Student: The target is a Roadblock/LAMTOR2 domain-containing protein from Heimdallarchaeum: MATLETINVIPNRTVEELEKIDVEIGKILTKIIDENEKNLDFIEDQIYAILLISRAGLPVYSNVNADFKVNELLLSGLLGALQIVGKSIFSDDTVICSINYKDFTILFEEMSFGSLVLIASENNKLTRKIIKMIKETLNRIILCNG

The starting minibinder is: RRRALLILAFLAAFFYPIFNGDEDVKVEIDFEDKDNKIKIVIYYDKNDGTLYVYVYIYDKKKGRKSVVFVFVIRRRRRRRRRQ

Folding the sequences together gives this model.
């Protein structure tokens, strides 16, 4: 049943793209640490998760702080559904920007293939800058067709 | 339009059990389109088991706000007897 194309092409391309995304996100976080004269704990205390979610609501990439326990598949699906509902209620050009809870926030940036999601302790100038820097970098990287 | 608001309230209720258990919960969801900023506030009151949904729409050009209250689901499922 399994064909050569299905097994070899999709997994290998996905791994290479995910590794590049992970490296580039790491560079951005390091740059933010250096610019603010901080240390690694500064980022780990504020950034809980970084997700890339396809238009179908599936997680394409996840980087989750070990202390932040979530079901990535379930969360990605719910966030995807929420975006669809927002467009249905309001308009087709409606995008979700943030979800704010007592103890954390979820920030969104729209991308051509889906959504970039940052889960952080606060919705502030720094976390909004971080997600935008990640978005700009990822726009140069081709993600695996999921 | 009313069905879509009910769907949103249902999704919010699913978010609540996943993230937090038996506490009052307030969730703010921000949307934006070219003409509007939209804030949806979902509040769960554990005492009466009611989920309240408020929608604020800010027209960027006119600066107008409107509020829609949505009363969704009571958690209690008790029969009332008058005998």
């Amino acid at each position: 049943m399994a064909t050569l194309e299905t097994i070899n092409v999709i997994p290998n391309r996905t791994v290479e793209e995910l590794e590049k995304i992970d490296v580039e996100i790491g560079k951005i976080l390091t740059k933010i640490i250096d610019e603010n004269e901080k240390n690694l704990d500064f980022i780990e205390d504020q950034i809980y998760a970084i997700l890339l979610i396809s238009r179908a609501g599936l997680p394409v990439y996840s980087n989750v702080n070990a202390d932040f326990k979530v079901n990535e598949l379930l969360l990605s699906g719910l966030l995807g559904a929420l975006q669809i509902v927002g467009k249905s209620i309001f308009s087709d050009d409606t995008v979700i920007c943030s979800i704010n809870y007592k103890d954390f926030t979820i920030l969104f940036e729209e991308m051509s293939f889906g959504s970039l999601v940052l889960i952080a302790s606060e919705n502030n100038k720094l976390t909004r800058k971080i997600i935008k820097m990640i978005k700009e970098t990822l726009n140069r990287i081709i993600l695996c067709n999921g | 339009r009313r069905r879509a608001l009910l769907i949103l309230a249902f999704l919010a209720a699913f978010f609540y059990p996943i993230f937090n258990g038996d506490e009052d919960v307030k969730v703010e969801i921000d949307f934006e389109d070219k003409d509007n900023k939209i804030k949806i506030v979902i509040y769960y009151d554990k005492n009466d088991g009611t989920l309240y949904v408020y929608v604020y729409i800010y027209d960027k050009k006119k600066g107008r706000k409107s509020v829609v209250f949505v009363f969704v689901i009571r958690r209690r499922r008790r029969r009332r007897r008058r005998q």

Where do they meet?

Tutor: The binder's first helix lies against a hydrophobic helical surface that includes target L78, L82, V85 and I89. Its first strand pairs with the target strand running from V95 to N100. All structures here are modelled, and the effects on binding are predicted from them rather than measured.

Student: The first design is I7->V + I29->Q. Binder I7 grazes target V85, and binder I29 rests against target I96 and I99. What happens?

Tutor: It ties with the start in silico, so the start remains the parent sequence. V7 still grazes target V85, while Q29 only brushes target L82, I96, S98 and I99. That looser fit has no evident cost.

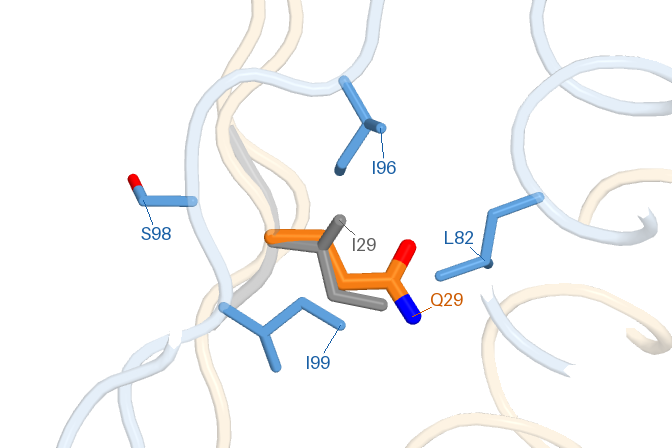
I29->Q beside target L82, I96, S98 and I99, with the old side chain gray, the new one orange and target residues blue. Only one of the repeated predictions is pictured each time, with dashes for its possible hydrogen bonds; the text counts only contacts that most of the models share.

Student: What about A4->L + F14->M + E32->W + I38->W? A4 touches target I89, F14 has no steady contact, E32 pairs with target V95's backbone, and I38 meets target F90.

Tutor: It underperforms in silico and is dropped. The model cannot place this binder with confidence. Two bulky tryptophans might disturb the fold or the fit, but no single mutation can be blamed.

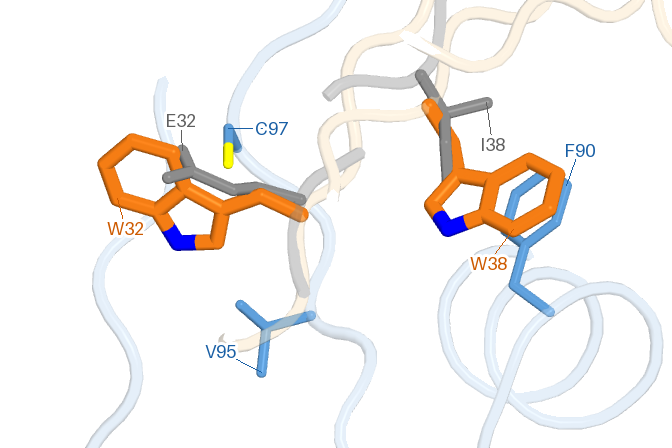
E32->W + I38->W with target F90, V95 and C97.

Student: Next is A4->L + I18->T + I40->V + I57->L. The first three touch target I89, L74 and F90 respectively, and I57 has no regular partner.

Tutor: Predicted binding is about level, so the parent sequence stays. L4 skims target I89, T18 meets target Y101, and V40 keeps target F90. Gains and losses along the binder helix may cancel.

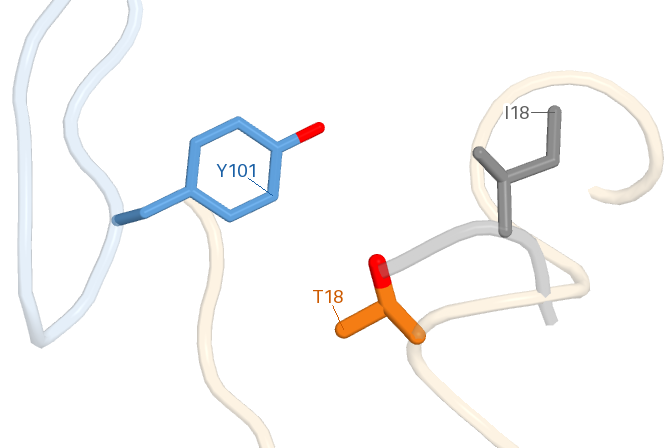
I18->T near target Y101, with the old binder overlaid on the new pose.

Student: And I7->K + L8->I? I7 just reaches target V85, while L8 lies against target L82, V85 and I89.

Tutor: The pair is expected neither to help nor to hurt, and isn't kept. K7 hydrogen-bonds to target S88 and touches target I89, but I8 retains only target I89. The new bonds perhaps offset lost packing.

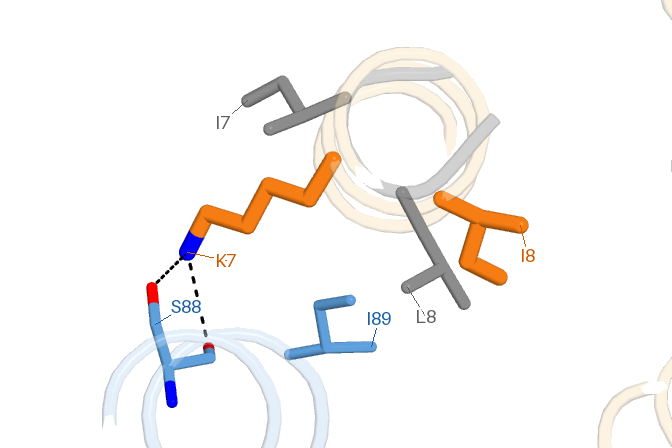
I7->K + L8->I by target S88 and I89, with the old binder overlaid on the new pose.

Student: How does F19->Y + V27->M + D30->N + I42->L fare? F19 touches target L75, Y101 and F104, and V27 touches target Y101. D30 pairs with the target strand and hydrogen-bonds to its S98 and N100. I42 makes no lasting contact.

Tutor: It outperforms in silico and becomes the parent sequence. M27 adds target I99, N30 keeps the pairing and the bond to target S98, and neither Y19 nor L42 holds a contact. Methionine's longer reach or the removal of a charge may help, though neither is isolated.

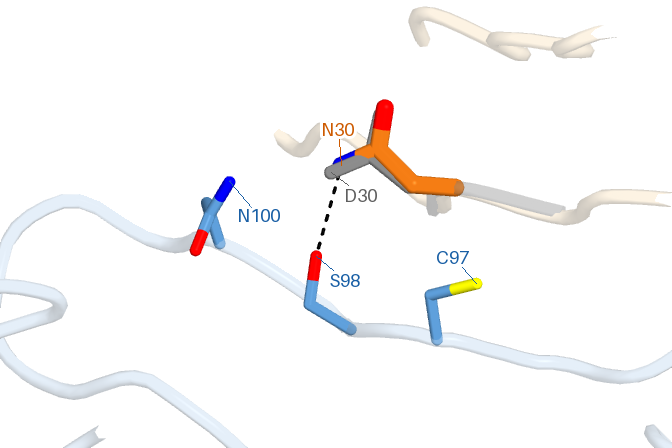
D30->N opposite target C97, S98 and N100.

Student: From there, what of L11->I + I18->L? L11 now touches target L82 and V85, and I18 touches target Y101.

Tutor: The model sees little difference, and neither is adopted. I11 keeps only target L82, and L18 has no steady partner. The contacts don't explain why those losses are tolerated.

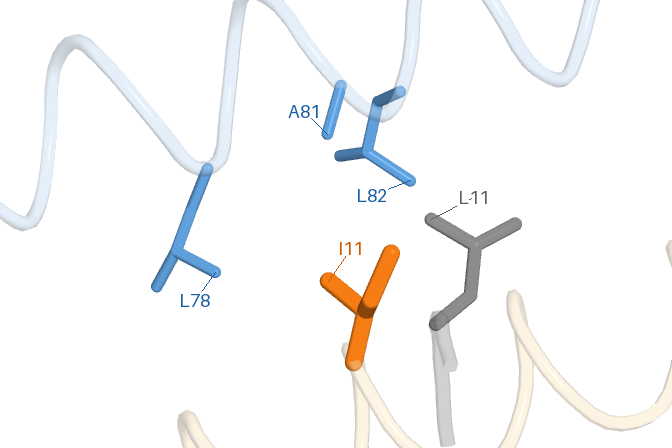
L11->I near target L78, A81 and L82, with the old binder superposed on the new pose.

Student: Then E28->Q + N30->T? Both positions pair with the target backbone, with further hydrogen bonds from E28 to target N100 and from N30 to target S98.

Tutor: This design is less likely to bind, by the model, and is discarded. Backbone pairing survives and T30 leans on target C97, but both extra hydrogen bonds vanish, which plausibly explains the decline.

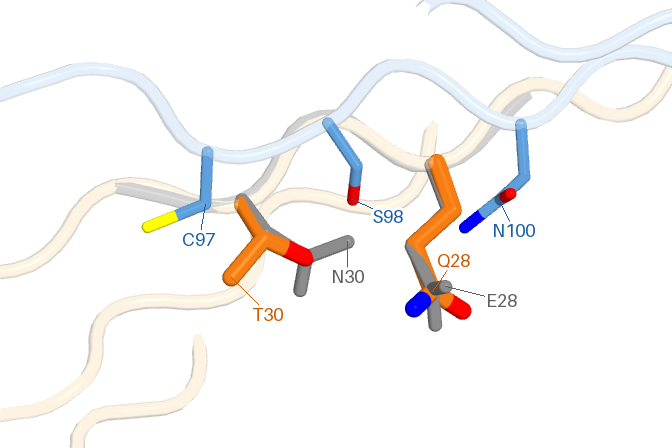
E28->Q + N30->T across from target C97, S98 and N100.

Student: What about F10->Y + F15->L, where neither phenylalanine consistently touches the target?

Tutor: It is a draw in silico, leaving the parent sequence unchanged. L15 reaches target L78, while Y10 stays unengaged. Other contacts come and go, apparently without net benefit.

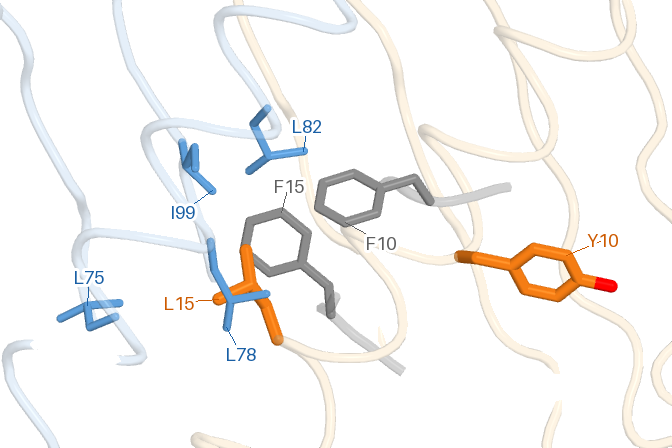
F10->Y + F15->L with target L75, L78, L82 and I99, the old binder superposed on the new pose.

Student: Consider I18->F + F31->M. I18 touches target Y101, and F31 sits among target L82, G86, T94, V95 and I96.

Tutor: These are expected to help, and both carry forward. F18 lies against target Y101 and F104, with a backbone hydrogen bond to the former. M31 trades target V95 for F90. A ring probably suits that aromatic patch, and flexible methionine may settle well between the target's helix and strand, but their shares can't be separated.

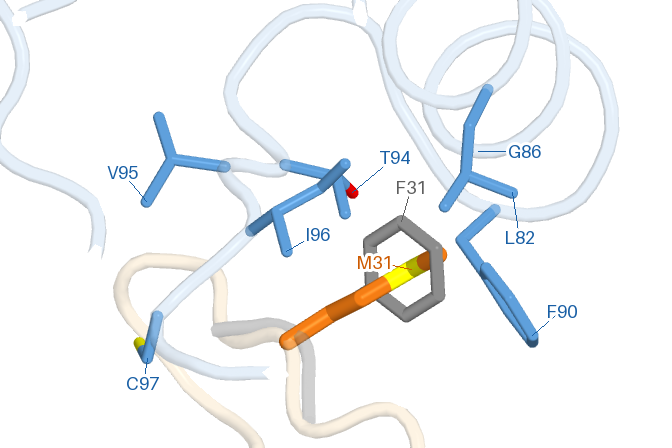
F31->M among target L82, G86, F90, T94 and I96.

Student: And V25->I + E32->W? V25 touches target Y101, while E32 pairs with target V95 and touches target C97.

Tutor: The design underperforms in silico and is set aside. Both new residues keep the same contacts, so the cause is unclear. W32 has now appeared in two losing designs, though never alone.

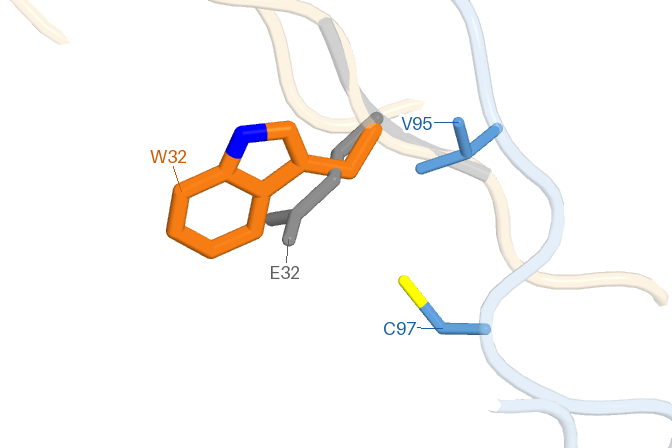
E32->W beside target V95 and C97.

Student: Next comes P17->L + D33->N. P17 has no stable contact. D33 hydrogen-bonds to target S91 and sits against target D93 and T94.

Tutor: By the model, this is more likely to bind, and it becomes the parent sequence. L17 reaches target L78, N33 adds a hydrogen bond to target T94, and binder K34 gains a backbone bond to target D93. Asparagine likely relieves repulsion between the two aspartates, while replacing proline may steady the helix.

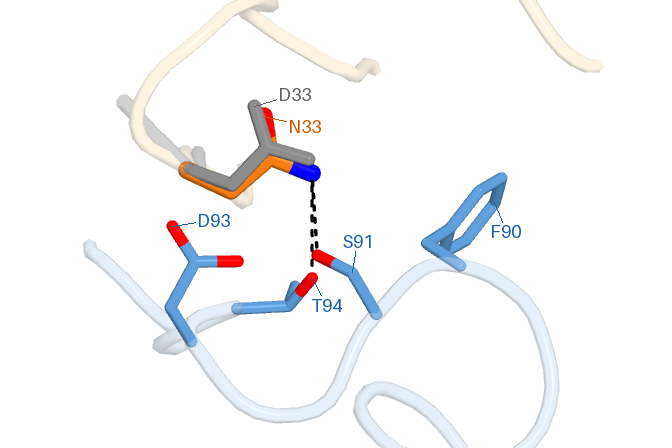
D33->N near target F90, S91, D93 and T94.

Student: What does Y19->V + E28->Y do? Y19 grazes target Y101, and E28 pairs with target N100's backbone.

Tutor: It is expected to hurt, so it isn't retained. Y28 keeps the pairing and rests on target N100, but V19 has no steady contact. Binder R3, F10 and F14 lose contacts with target S88, L82 and L79 respectively, suggesting a less well seated helix.

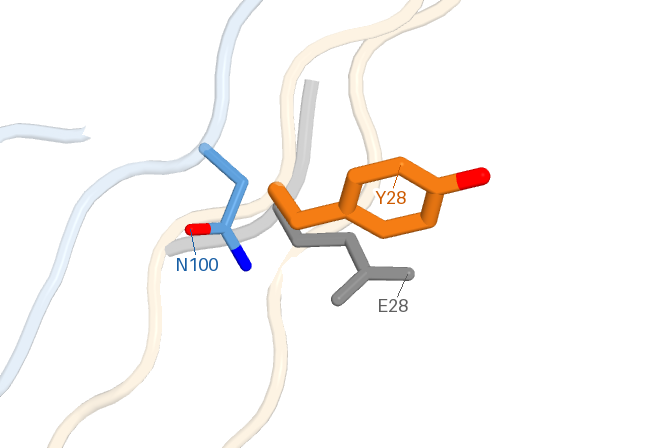
E28->Y next to target N100.

Student: How about I29->R + I38->A? I29 touches target L82 and I99, and I38 touches target F90.

Tutor: It underperforms by a wide margin in silico and is dropped. No reliable pose emerges. Arginine would put a charge among hydrophobic side chains, and alanine would cover less of target F90, so either could be responsible.

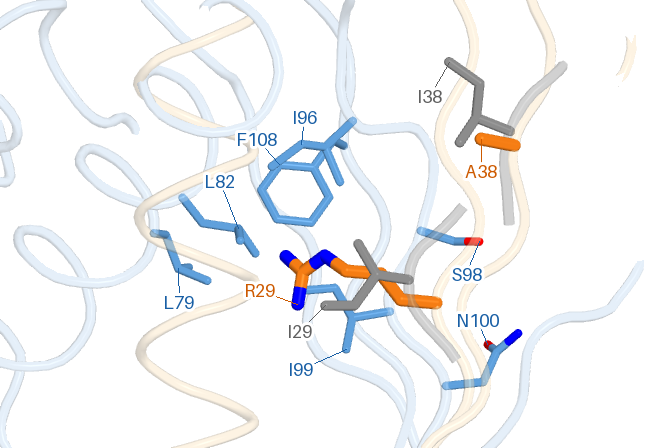
I29->R + I38->A laid onto the earlier pose, with target residues including L79, L82, I96 and I99.

Student: Then F10->L + F14->L? F10 now touches target A81, L82 and V85, and F14 touches target L78, L79, L82 and I99.

Tutor: The pair outperforms in silico and joins the parent sequence. L10 keeps target A81 and V85, and L14 keeps target L79. Meanwhile binder R3, L6 and I7 gain target I89, V85 and L82 respectively. Smaller side chains may let the start of the helix settle closer.

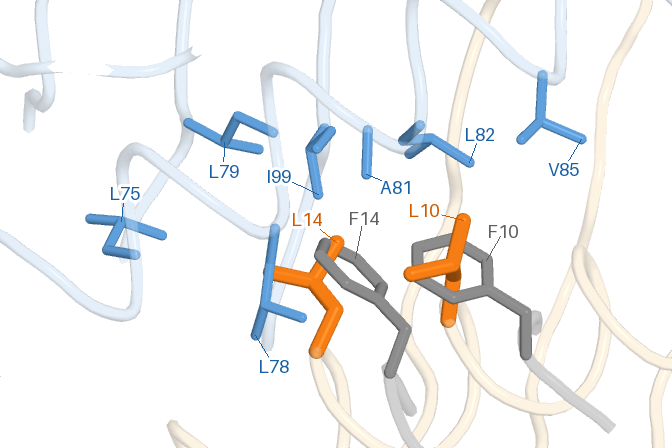
F10->L + F14->L facing target L78, L79, A81, L82, V85 and I99.

Student: What about R1->N + V25->A? R1 has no regular partner, and V25 touches target Y101.

Tutor: They are expected to help, and both are kept. N1 remains unengaged and A25 still touches target Y101, so the contacts leave this gain unexplained.

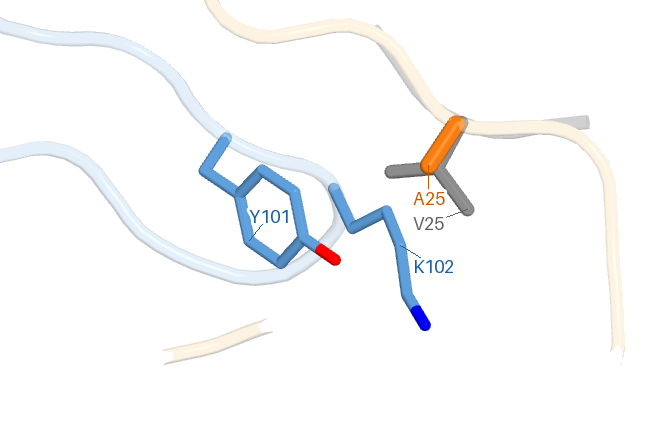
V25->A beside target Y101 and K102.

Student: And L11->Y + L17->Q? L11 touches target L82, and L17 now lies against target L74 and L75.

Tutor: That design is far less likely to bind, by the model, and is rejected. Y11 touches target L78 and L82, but Q17 loses both its leucine partners, and binder R3, L6 and I7 each lose a contact. Polar glutamine probably suits that oily patch poorly, and tyrosine's bulk may displace the helix.

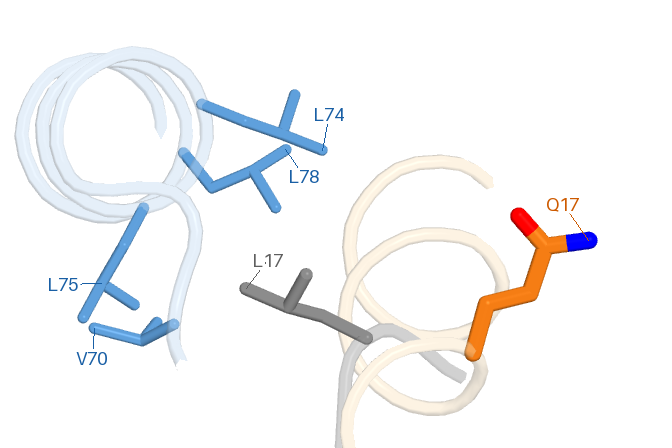
L17->Q near target V70, L74, L75 and L78.

Student: What happens with R3->L + N20->D? R3 hydrogen-bonds to target S88 and touches target I89, while N20 brushes target K102.

Tutor: It performs about equally in silico, so the parent sequence stands. L3 rests on target S88 and I89, and D20 forms a salt bridge with target K102, perhaps balancing the lost hydrogen bonds.

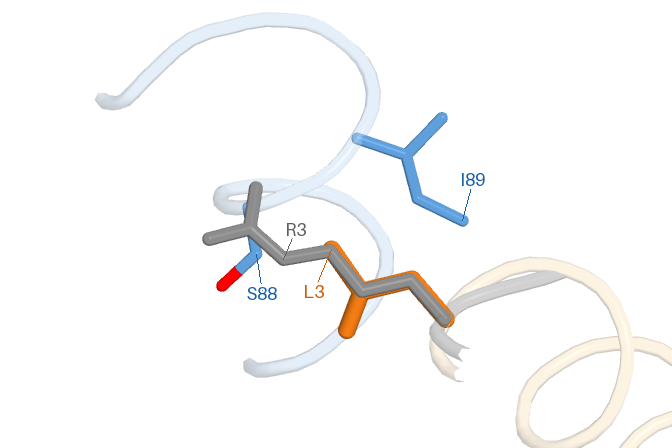
R3->L against target S88 and I89.

Student: Which design is best overall?

Tutor: The one carrying R1->N + F10->L + F14->L + P17->L + I18->F + F19->Y + V25->A + V27->M + D30->N + F31->M + D33->N + I42->L. It far outperforms the start in silico, with a confidently predicted interface: NRRALLILALLAALFYLFYNGDEDAKMEINMENKDNKIKIVLYYDKNDGTLYVYVYIYDKKKGRKSVVFVFVIRRRRRRRRRQ

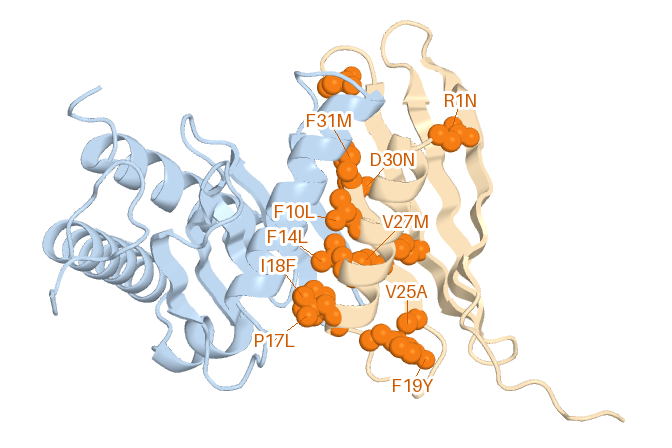
The final complex, with the target pale blue, the binder pale orange and side chains that differ from the start as orange spheres.

Student: So what does this target want from a binder?

Tutor: The predictions favor a hydrophobic helix beside a paired strand, though grouped mutations leave individual credit uncertain. On the binder helix, they favor aliphatic side chains at 7, 10, 11, 14 and 17 against the target's leucine-rich surface, and phenylalanine at 18 against target Y101 and F104.

Along the binder strand, positions 28, 30 and 32 supply backbone pairing. M27, I29 and M31 provide hydrophobic packing, and nearby I38 covers target F90. Neutral hydrogen-bonding side chains suit 30 and 33, facing target S98 and S91.

The predictions argue against a negative charge beside target D93, and against combinations that put large aromatics at binder 11, 28, 32 or 38, glutamine at 17, arginine at 29 or alanine at 38.